# Nanobody edits against an AraC-type domain from Saccharomonospora

A lone phenylalanine, set on a strand amid leucines and valines, marks the site studied on the AraC-type arabinose-binding/dimerisation domain-containing protein from Saccharomonospora. All structures and binding outcomes here came from computation, not experiment.

Target sequence: MSRGPHRELLVLDAGESRDYEPDAWAGLLVVVATGELELETVHGQRQRFAHGSVLTLAGLPLRALRASAPTTLITVGLR

Starting nanobody: EVQLQESGGGLVQAGGSLRLSCAASGSTSRILIMGWYRQAPGKQREVVAVITRDGSTYYVDSVKGRFTISRDNAKNTVYLQMNSLKPEDTAVYYCNVLLRGELPSHEWGKGTLVTVSS

Co-folded model of the target and the binder:
């Protein structure tokens, strides 16, 4: 039995890029709290999500996550 | 396609309450997250609250303790109970959904206007 929703902060530095690791995002709600998250698809398309965006990332055809400016994500564990 | 209909906005004095509703129709079986967002004049749209199918919630800090999001999965309807309203809560409120396996849509409905007078 899990405890209630668990909330964590994840910070991306300006210019940071991370390979997409699908298992790292399983069961997480992701909120862009500050900055802007850029997602790159496996086909090379890029989409940007400014602060206030709400995402889940598991099971998407993504290659990378990027931040052009300092970006803070809040991740919330789903029960 | 999912169609969304917001309702429940209006004019209320500071300290008052309103309850917003948003009914989803169409291809609703894929809805993972329902949420409320708001846009004040001259500002960017921001998340207010979201709720997952399993009942997990997130609230922006400025509304914690005052707003409660809930959903009725059988009706595919999300509600926002807004208590202790402040003039800074004045905005057009929008609902939106996140579909399983998709990135957020940039398409928004007309929303419902909430005006809080002092």
């Amino acid at each position: 039995m899990s405890r209630g929703p668990h909330r964590e902060l994840l910070v991306l530095d300006a210019g940071e890029s991370r390979d997409y690791e699908p298992d790292a995002w399983a069961g997480l709600l992701v909120v862009v709290a500050t900055g802007e998250l850029e997602l790159e698809t496996v086909h090379g398309q890029r989409q940007r999500f400014a602060h206030g965006s709400v995402l889940t990332l598991a099971g998407l055809p993504l290659r990378a996550l990027r931040a052009s400016a300092p970006t803070t994500l809040i991740t919330v564990g789903l029960r | 396609e999912v169609q969304l209909q917001e309702s429940g906005g209006g004019l209320v004095q500071a300290g008052g309450s309103l309850r917003l509703s948003c009914a989803a129709s169409g291809s609703t079986s894929r809805i993972l997250i329902m949420g409320w967002y708001r846009q004040a004049p001259g500002k960017q749209r921001e998340v207010v609250a979201v709720i997952t199918r399993d009942g997990s919630t997130y609230y922006v800090d400025s509304v914690k303790g005052r707003f409660t999001i809930s959903r009725d999965n059988a009706k595919n309807t999300v509600y926002l109970q807004m208590n202790s309203l402040k003039p800074e809560d004045t905005a057009v409120y929008y609902c939106n959904v996140l579909l399983r396996g998709e990135l957020p849509s940039h398409e928004w409905g007309k929303g419902t206007l909430v005006t809080v007078s002092s």

Numbering is sequential along each chain, not by an antibody scheme. All edits were in the binder, and each variant was compared with its parent, the best design up to that point.

In the starting model, binder Leu103, Pro104 and His106 of CDR3 gathered around target Phe49. Binder Ile33 of CDR1 lay against target Leu29, and binder Tyr58 of CDR2 against target Val31 and Ile74. Framework Asp61 formed a salt bridge with target Arg7.

## Isoleucine 33 to leucine, tyrosine 58 to asparagine

These edits were predicted to be severely damaging. No reliable pose emerged. Small, polar asparagine probably could not replace an aromatic ring against target Val31 and Ile74, although the leucine may have contributed.

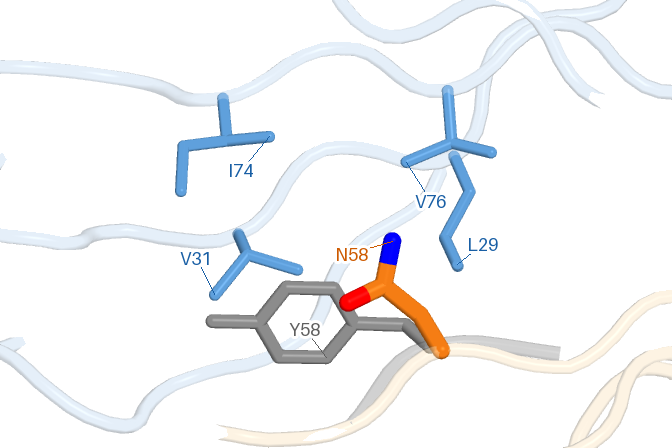
Tyrosine 58 to asparagine, overlaid on the parent's pose near target Val31 and Ile74, with the old side chain gray, the new one orange and target residues blue. Throughout, dashed lines are the polar contacts of just the one model drawn; the discussion ignores those that don't recur across predictions.

## Tyrosine 58 to phenylalanine, histidine 106 to tyrosine

The pair was predicted to stabilize the complex greatly, and this variant became the parent. Phe58 kept target Val31 and traded Ile74 for Arg7 and Val76. Tyr106 stayed on target Phe49 and added a hydrogen bond to the target Val54 backbone, while binder Tyr37 gained one to the target Gly52 backbone. Both rings plausibly suited this nonpolar surface, but their contributions were not separated.

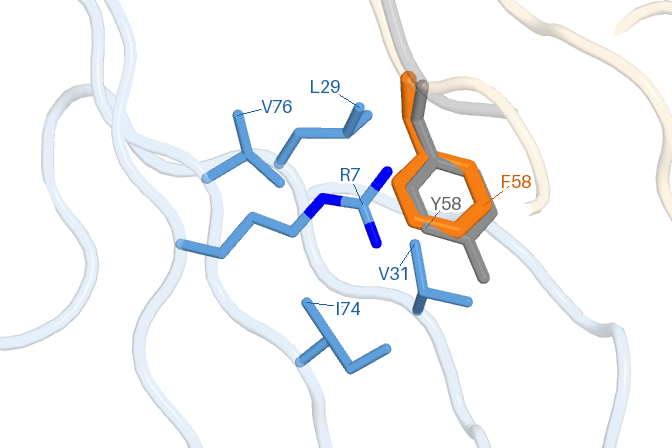
Tyrosine 58 to phenylalanine, with target Arg7, Val31, Ile74 and Val76.

## Aspartate 54 to glycine, tyrosine 106 to histidine

A large destabilization was predicted. CDR2 position 54 only grazed the target before and after. His106 retained target Phe49 but lost the bond to target Val54, and the pose shifted, breaking the Tyr37 bond too. The shorter ring was the likelier cause.

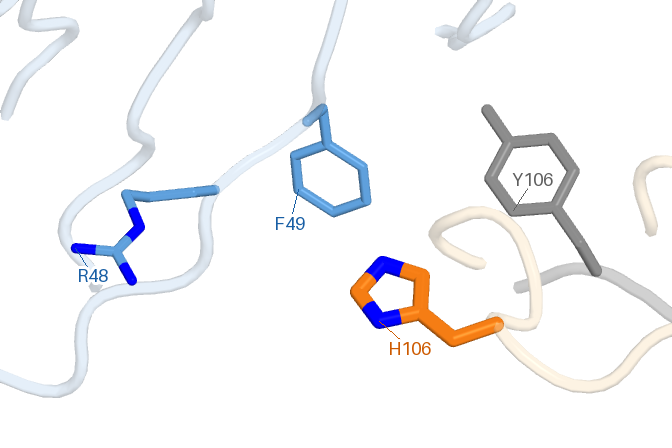
Tyrosine 106 to histidine near target Arg48 and Phe49, with the parent overlaid on the new pose.

## Leucine 32 to isoleucine, tyrosine 106 to histidine

This variant was also predicted to be strongly damaging. Either residue at CDR1 position 32 merely brushed target Thr56. His106 hydrogen-bonded to target Gln47, but the pose moved and the same two bonds disappeared, again implicating the loss of tyrosine.

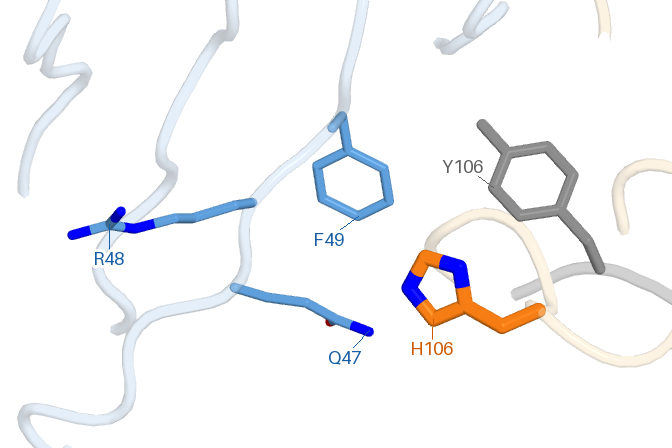
Tyrosine 106 to histidine near target Gln47 and Phe49, with the parent overlaid on the new pose.

## Isoleucine 33 to proline, aspartate 54 to arginine

Together, these were predicted to destabilize the complex. Pro33 kept target Leu29 and added Thr56, while Arg54 found no lasting partner. The contacts did not explain the decline; proline may have strained CDR1.

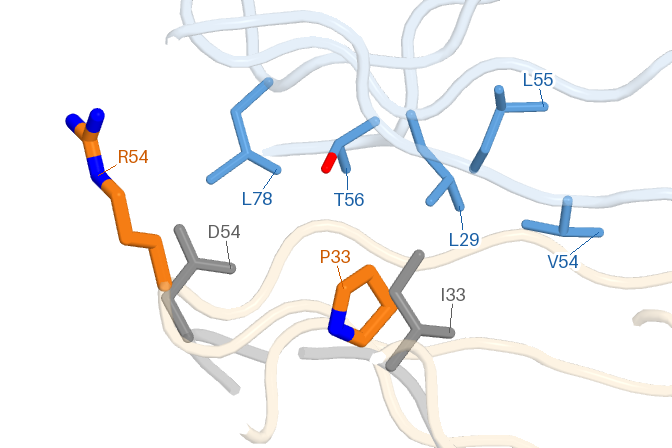
Isoleucine 33 to proline and aspartate 54 to arginine, with target Leu29, Thr56 and Leu78.

## Isoleucine 33 to asparagine, leucine 103 to glutamine

The predicted damage was severe, and no dependable pose remained. Ile33 had covered target Leu29, and Leu103 target Leu39 and Thr41. Polar amides probably suited these largely nonpolar contacts poorly.

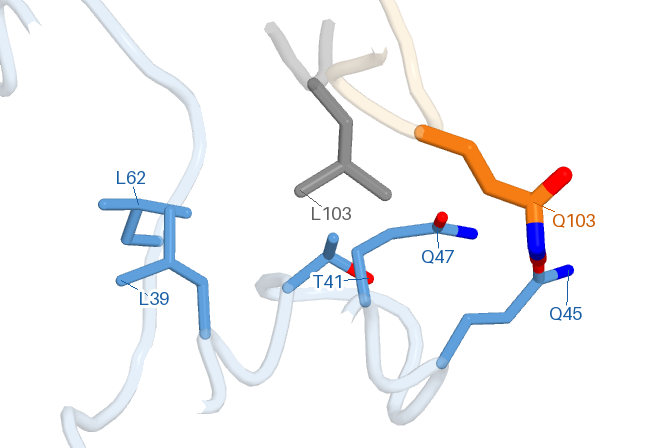
Leucine 103 to glutamine, with target Leu39 and Thr41.

## Isoleucine 33 to leucine, leucine 98 to isoleucine

Exchanging these isomers was predicted to be damaging. Leu33 still met target Leu29, but CDR3 residue 98 moved from target Leu55 to Val54, and binder Pro104 lost target Leu39. Side-chain shape therefore appeared to matter even with hydrophobicity conserved.

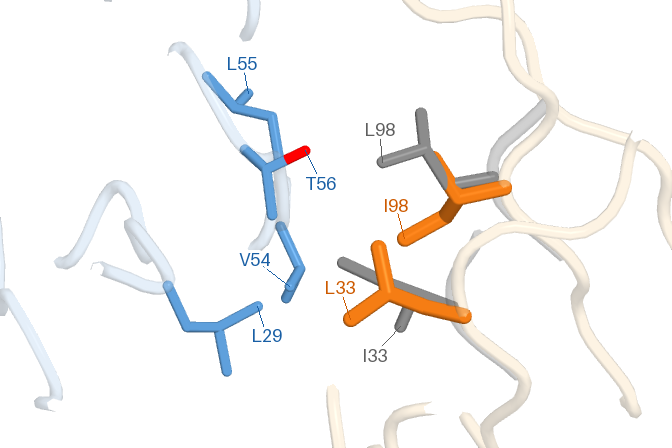
Isoleucine 33 to leucine and leucine 98 to isoleucine, with target Leu29, Val54 and Leu55.

## Leucine 98 to glycine, glutamate 102 to arginine

These edits were predicted to destabilize the complex sharply. The pose could not be placed with confidence. Glycine removed the side chain that covered target Leu55, while arginine reversed a CDR3 charge that had hydrogen-bonded to target His43 beside Pro61. Either could have been responsible.

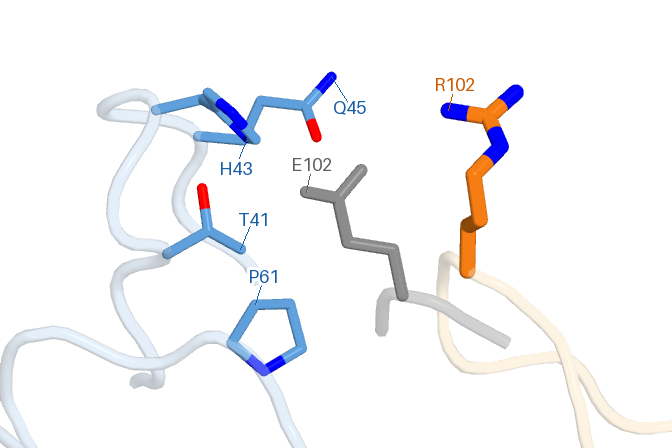
Glutamate 102 to arginine, overlaid on the parent's pose near target His43 and Pro61.

## Leucine 98 to proline, tyrosine 106 to tryptophan

Heavy damage was predicted here too, with no credible pose. Proline may have distorted CDR3 near target Leu55, and tryptophan lacked the hydroxyl that presumably bonded to target Val54.

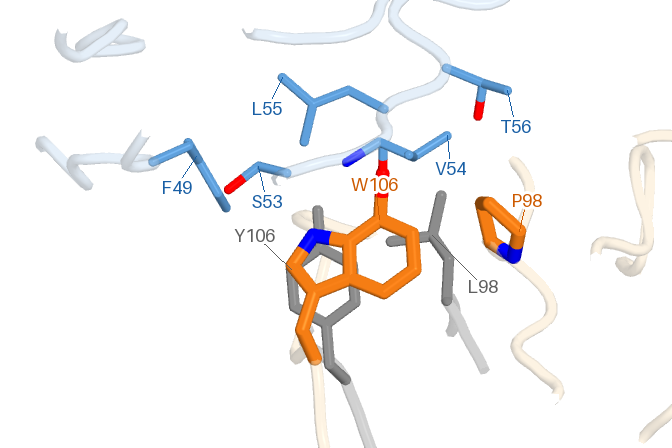
Leucine 98 to proline and tyrosine 106 to tryptophan, with target Phe49, Val54 and Leu55.

## Phenylalanine 58 to aspartate, tyrosine 106 to leucine

Removing both rings was predicted to be highly damaging. Asp58 formed a salt bridge with target Arg7, but binder Asp61 lost its own, and the packing on target Val31 and Val76 vanished. Leu106 only skimmed target Phe49 and Val54. The new charge pair apparently could not offset these losses.

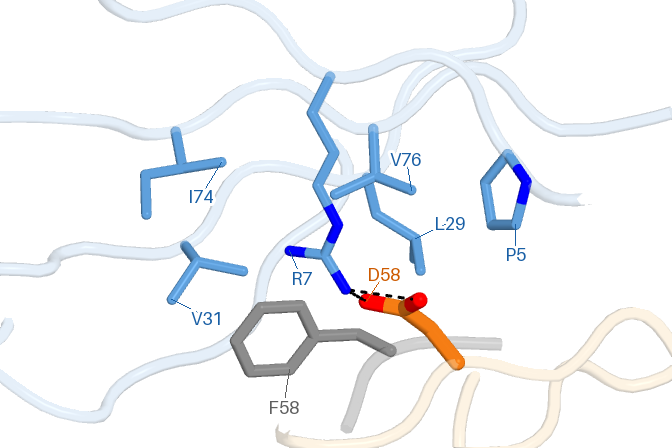
Phenylalanine 58 to aspartate, with target Arg7, Val31 and Val76.

## Serine 56 to tryptophan, proline 104 to valine

The variant was predicted to destabilize the complex substantially. In CDR2, Trp56 extended the serine's contact with target Leu78 to Pro5 and Gly77. Val104 kept the backbone bond to target Gln47 but reached only Phe49 and Leu60, whereas proline had also met Leu39 and Leu55. Proline's compact ring may have fitted this cluster better.

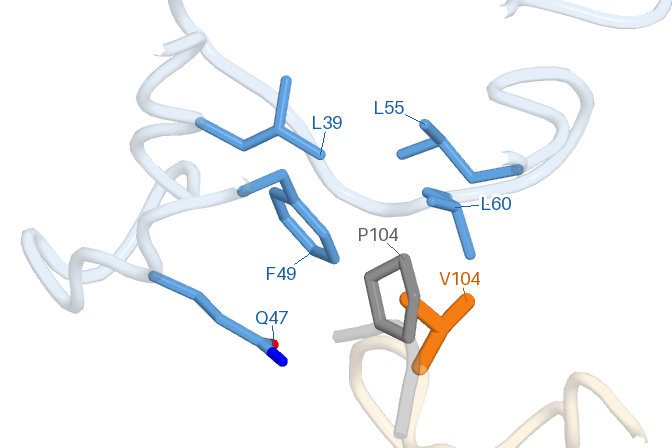
Proline 104 to valine, with target Leu39, Gln47, Phe49, Leu55 and Leu60.

## Aspartate 54 to glycine, tyrosine 59 to aspartate

This pair was predicted to be advantageous and was carried into the new parent, alongside Phe58 and Tyr106. Gly54 made no stable contact. In CDR2, Asp59 kept the tyrosine's backbone hydrogen bond to target Arg7 and added a salt bridge. That pairing plausibly explained the gain without sacrificing Phe58, although it was not tested alone.

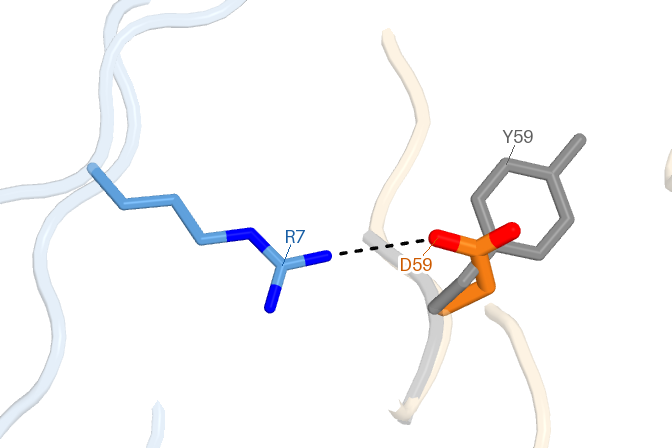
Tyrosine 59 to aspartate, with target Arg7.

## Serine 56 to aspartate, glutamate 102 to arginine

These edits were predicted to be tolerated, with no clear gain, so the parent was retained. Asp56 preserved the serine's contact with target Leu78 and bond to the Arg79 backbone, and added packing on Arg79. Arg102 lost target His43 but kept Pro61. In hindsight, glycine 98 was the likelier culprit in the earlier Arg102 variant.

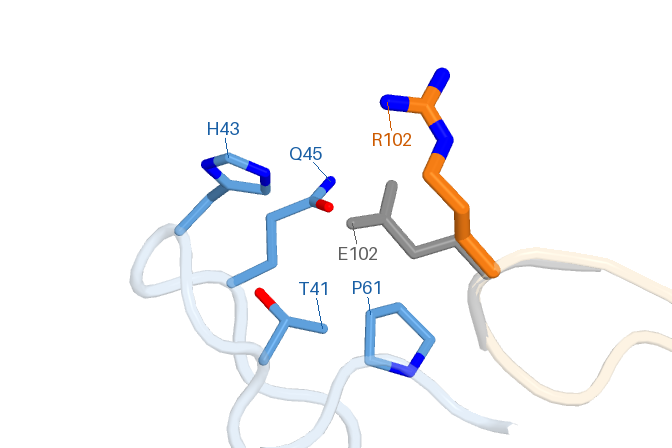
Glutamate 102 to arginine, with target His43 and Pro61.

## Proline 104 to tryptophan, tyrosine 106 to tryptophan

The two tryptophans were predicted to be very damaging. Trp104 reached more target leucines and bonded to the target Thr56 backbone instead of Gln47. Trp106 lost target Phe49 and the Val54 bond, and binder Leu103 left target Leu39. The added bulk seemed to disrupt the fit of CDR3.

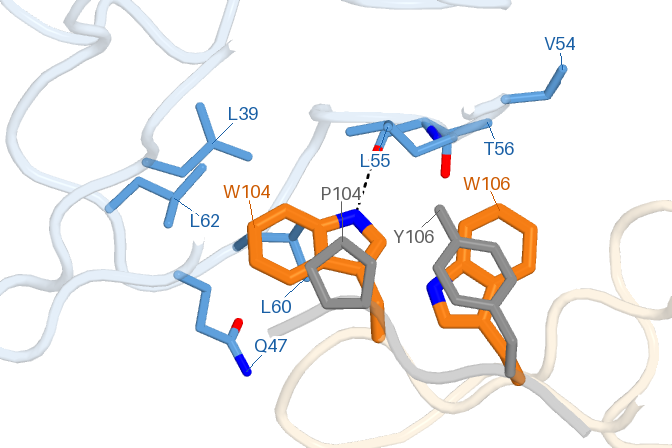
Proline 104 and tyrosine 106 to tryptophan, with target Leu39, Gln47, Val54 and Leu55.

## Isoleucine 33 to phenylalanine, phenylalanine 58 to isoleucine

This swap was predicted to destabilize the complex markedly. Phe33 spread from target Leu29 onto Val54, Leu55 and Thr56. Ile58 gave up target Arg7, Val31 and Ile74 for Leu29 and Val76, and the Asp59 salt bridge broke. Hydrophobicity alone was perhaps insufficient at position 58.

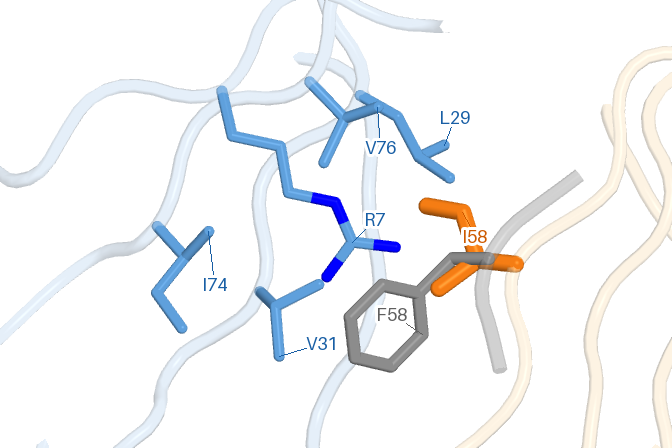
Phenylalanine 58 to isoleucine, with target Arg7, Leu29, Val31, Ile74 and Val76.

## Serine 56 to tryptophan, aspartate 59 to glutamine

The combination was predicted to be damaging. Trp56 added target Gly27 and Gly77 but lost the bond to the Arg79 backbone, and neutral Gln59 scarcely reached target Arg7. The extra packing apparently did not repay these polar losses.

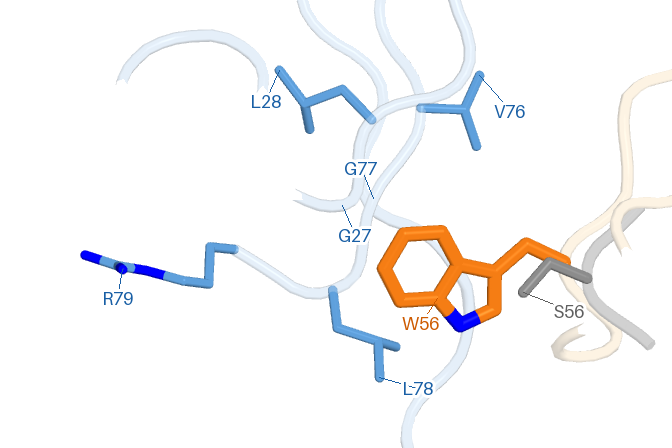
Serine 56 to tryptophan, with target Gly27, Gly77, Leu78 and Arg79.

## Aspartate 59 to glutamine, proline 104 to isoleucine

Pronounced destabilization was predicted. Gln59 kept the backbone bond to target Arg7 but not the salt bridge. Ile104, like valine, missed target Leu39, and the Tyr37 bond was lost. Relief of the like-charge contact between binder Lys64 and target Arg7 did not rescue the variant.

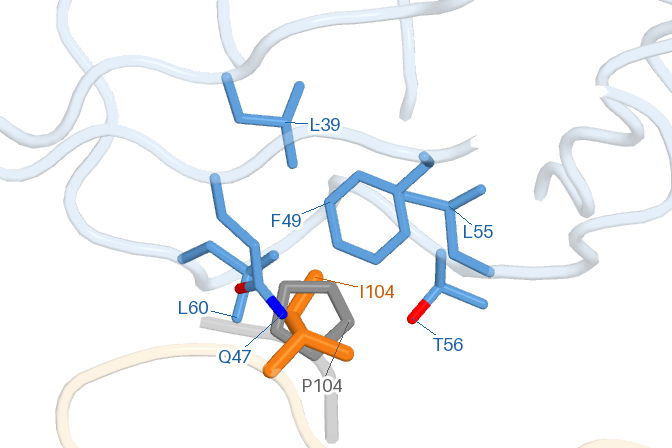
Proline 104 to isoleucine, with target Leu39, Phe49, Leu55 and Leu60.

## Phenylalanine 58 to tyrosine, glutamate 102 to glycine

These edits were predicted to destabilize the complex. Tyr58 kept the phenylalanine's contacts and added target Val76, while Gly102 lost target His43 and hardly met Pro61. Since the Arg102 variant had been tolerated without His43, lost packing, a looser loop or the added hydroxyl seemed likelier causes.

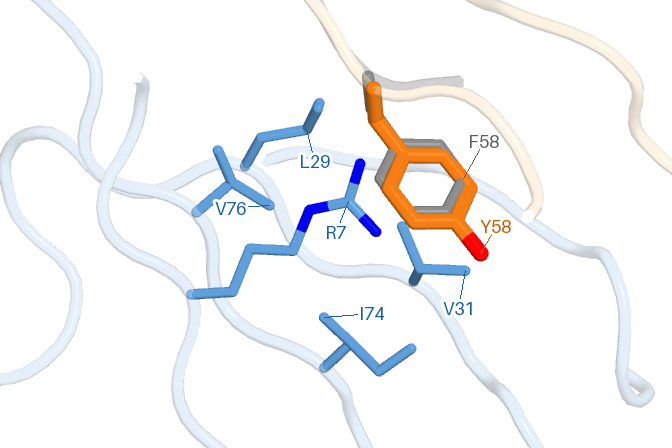
Phenylalanine 58 to tyrosine, with target Arg7, Val31, Ile74 and Val76.

## The final design

The best design carried four edits: aspartate 54 to glycine, tyrosine 58 to phenylalanine, tyrosine 59 to aspartate and histidine 106 to tyrosine. Its interface was modelled confidently and predicted to be far more favorable than the starting one.

Final sequence: EVQLQESGGGLVQAGGSLRLSCAASGSTSRILIMGWYRQAPGKQREVVAVITRGGSTFDVDSVKGRFTISRDNAKNTVYLQMNSLKPEDTAVYYCNVLLRGELPSYEWGKGTLVTVSS

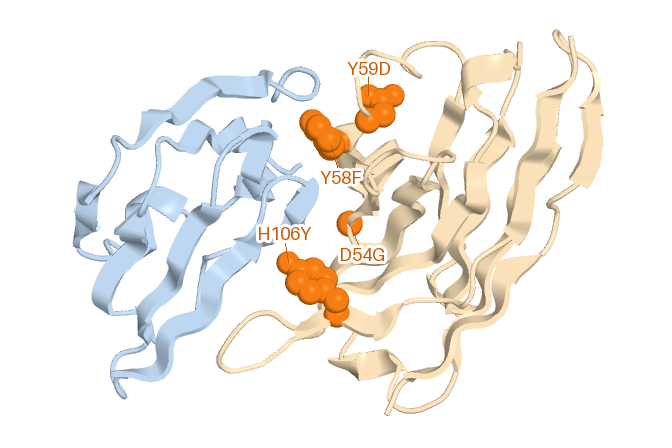
The final complex, with the target pale blue, the binder pale orange and side chains that differ from the start as orange spheres.

## What the target wants from a binder

Because edits came in pairs, preferences at single positions remained inferences. Around target Phe49, the predictions favored binder Pro104 in the leucine cluster and Tyr106 bonded to the target Val54 backbone. They also favored aliphatic side chains at binder Ile33, Leu98 and Leu103, against target Leu29, Leu55 and Leu39 respectively.

Near target Arg7, they favored phenylalanine at binder position 58, covering target Val31 and Ile74, with aspartate at 59 supplying the opposite charge. Binder positions 56 and 102 appeared more permissive, accepting aspartate and arginine together, while position 54 needed no contact.

The predictions argued against polar or charged residues on the nonpolar patches, replacement of Pro104 or Tyr106, and glycine or proline at binder position 98. Bulkier side chains often added contacts, but no variant that introduced tryptophan was predicted to improve binding.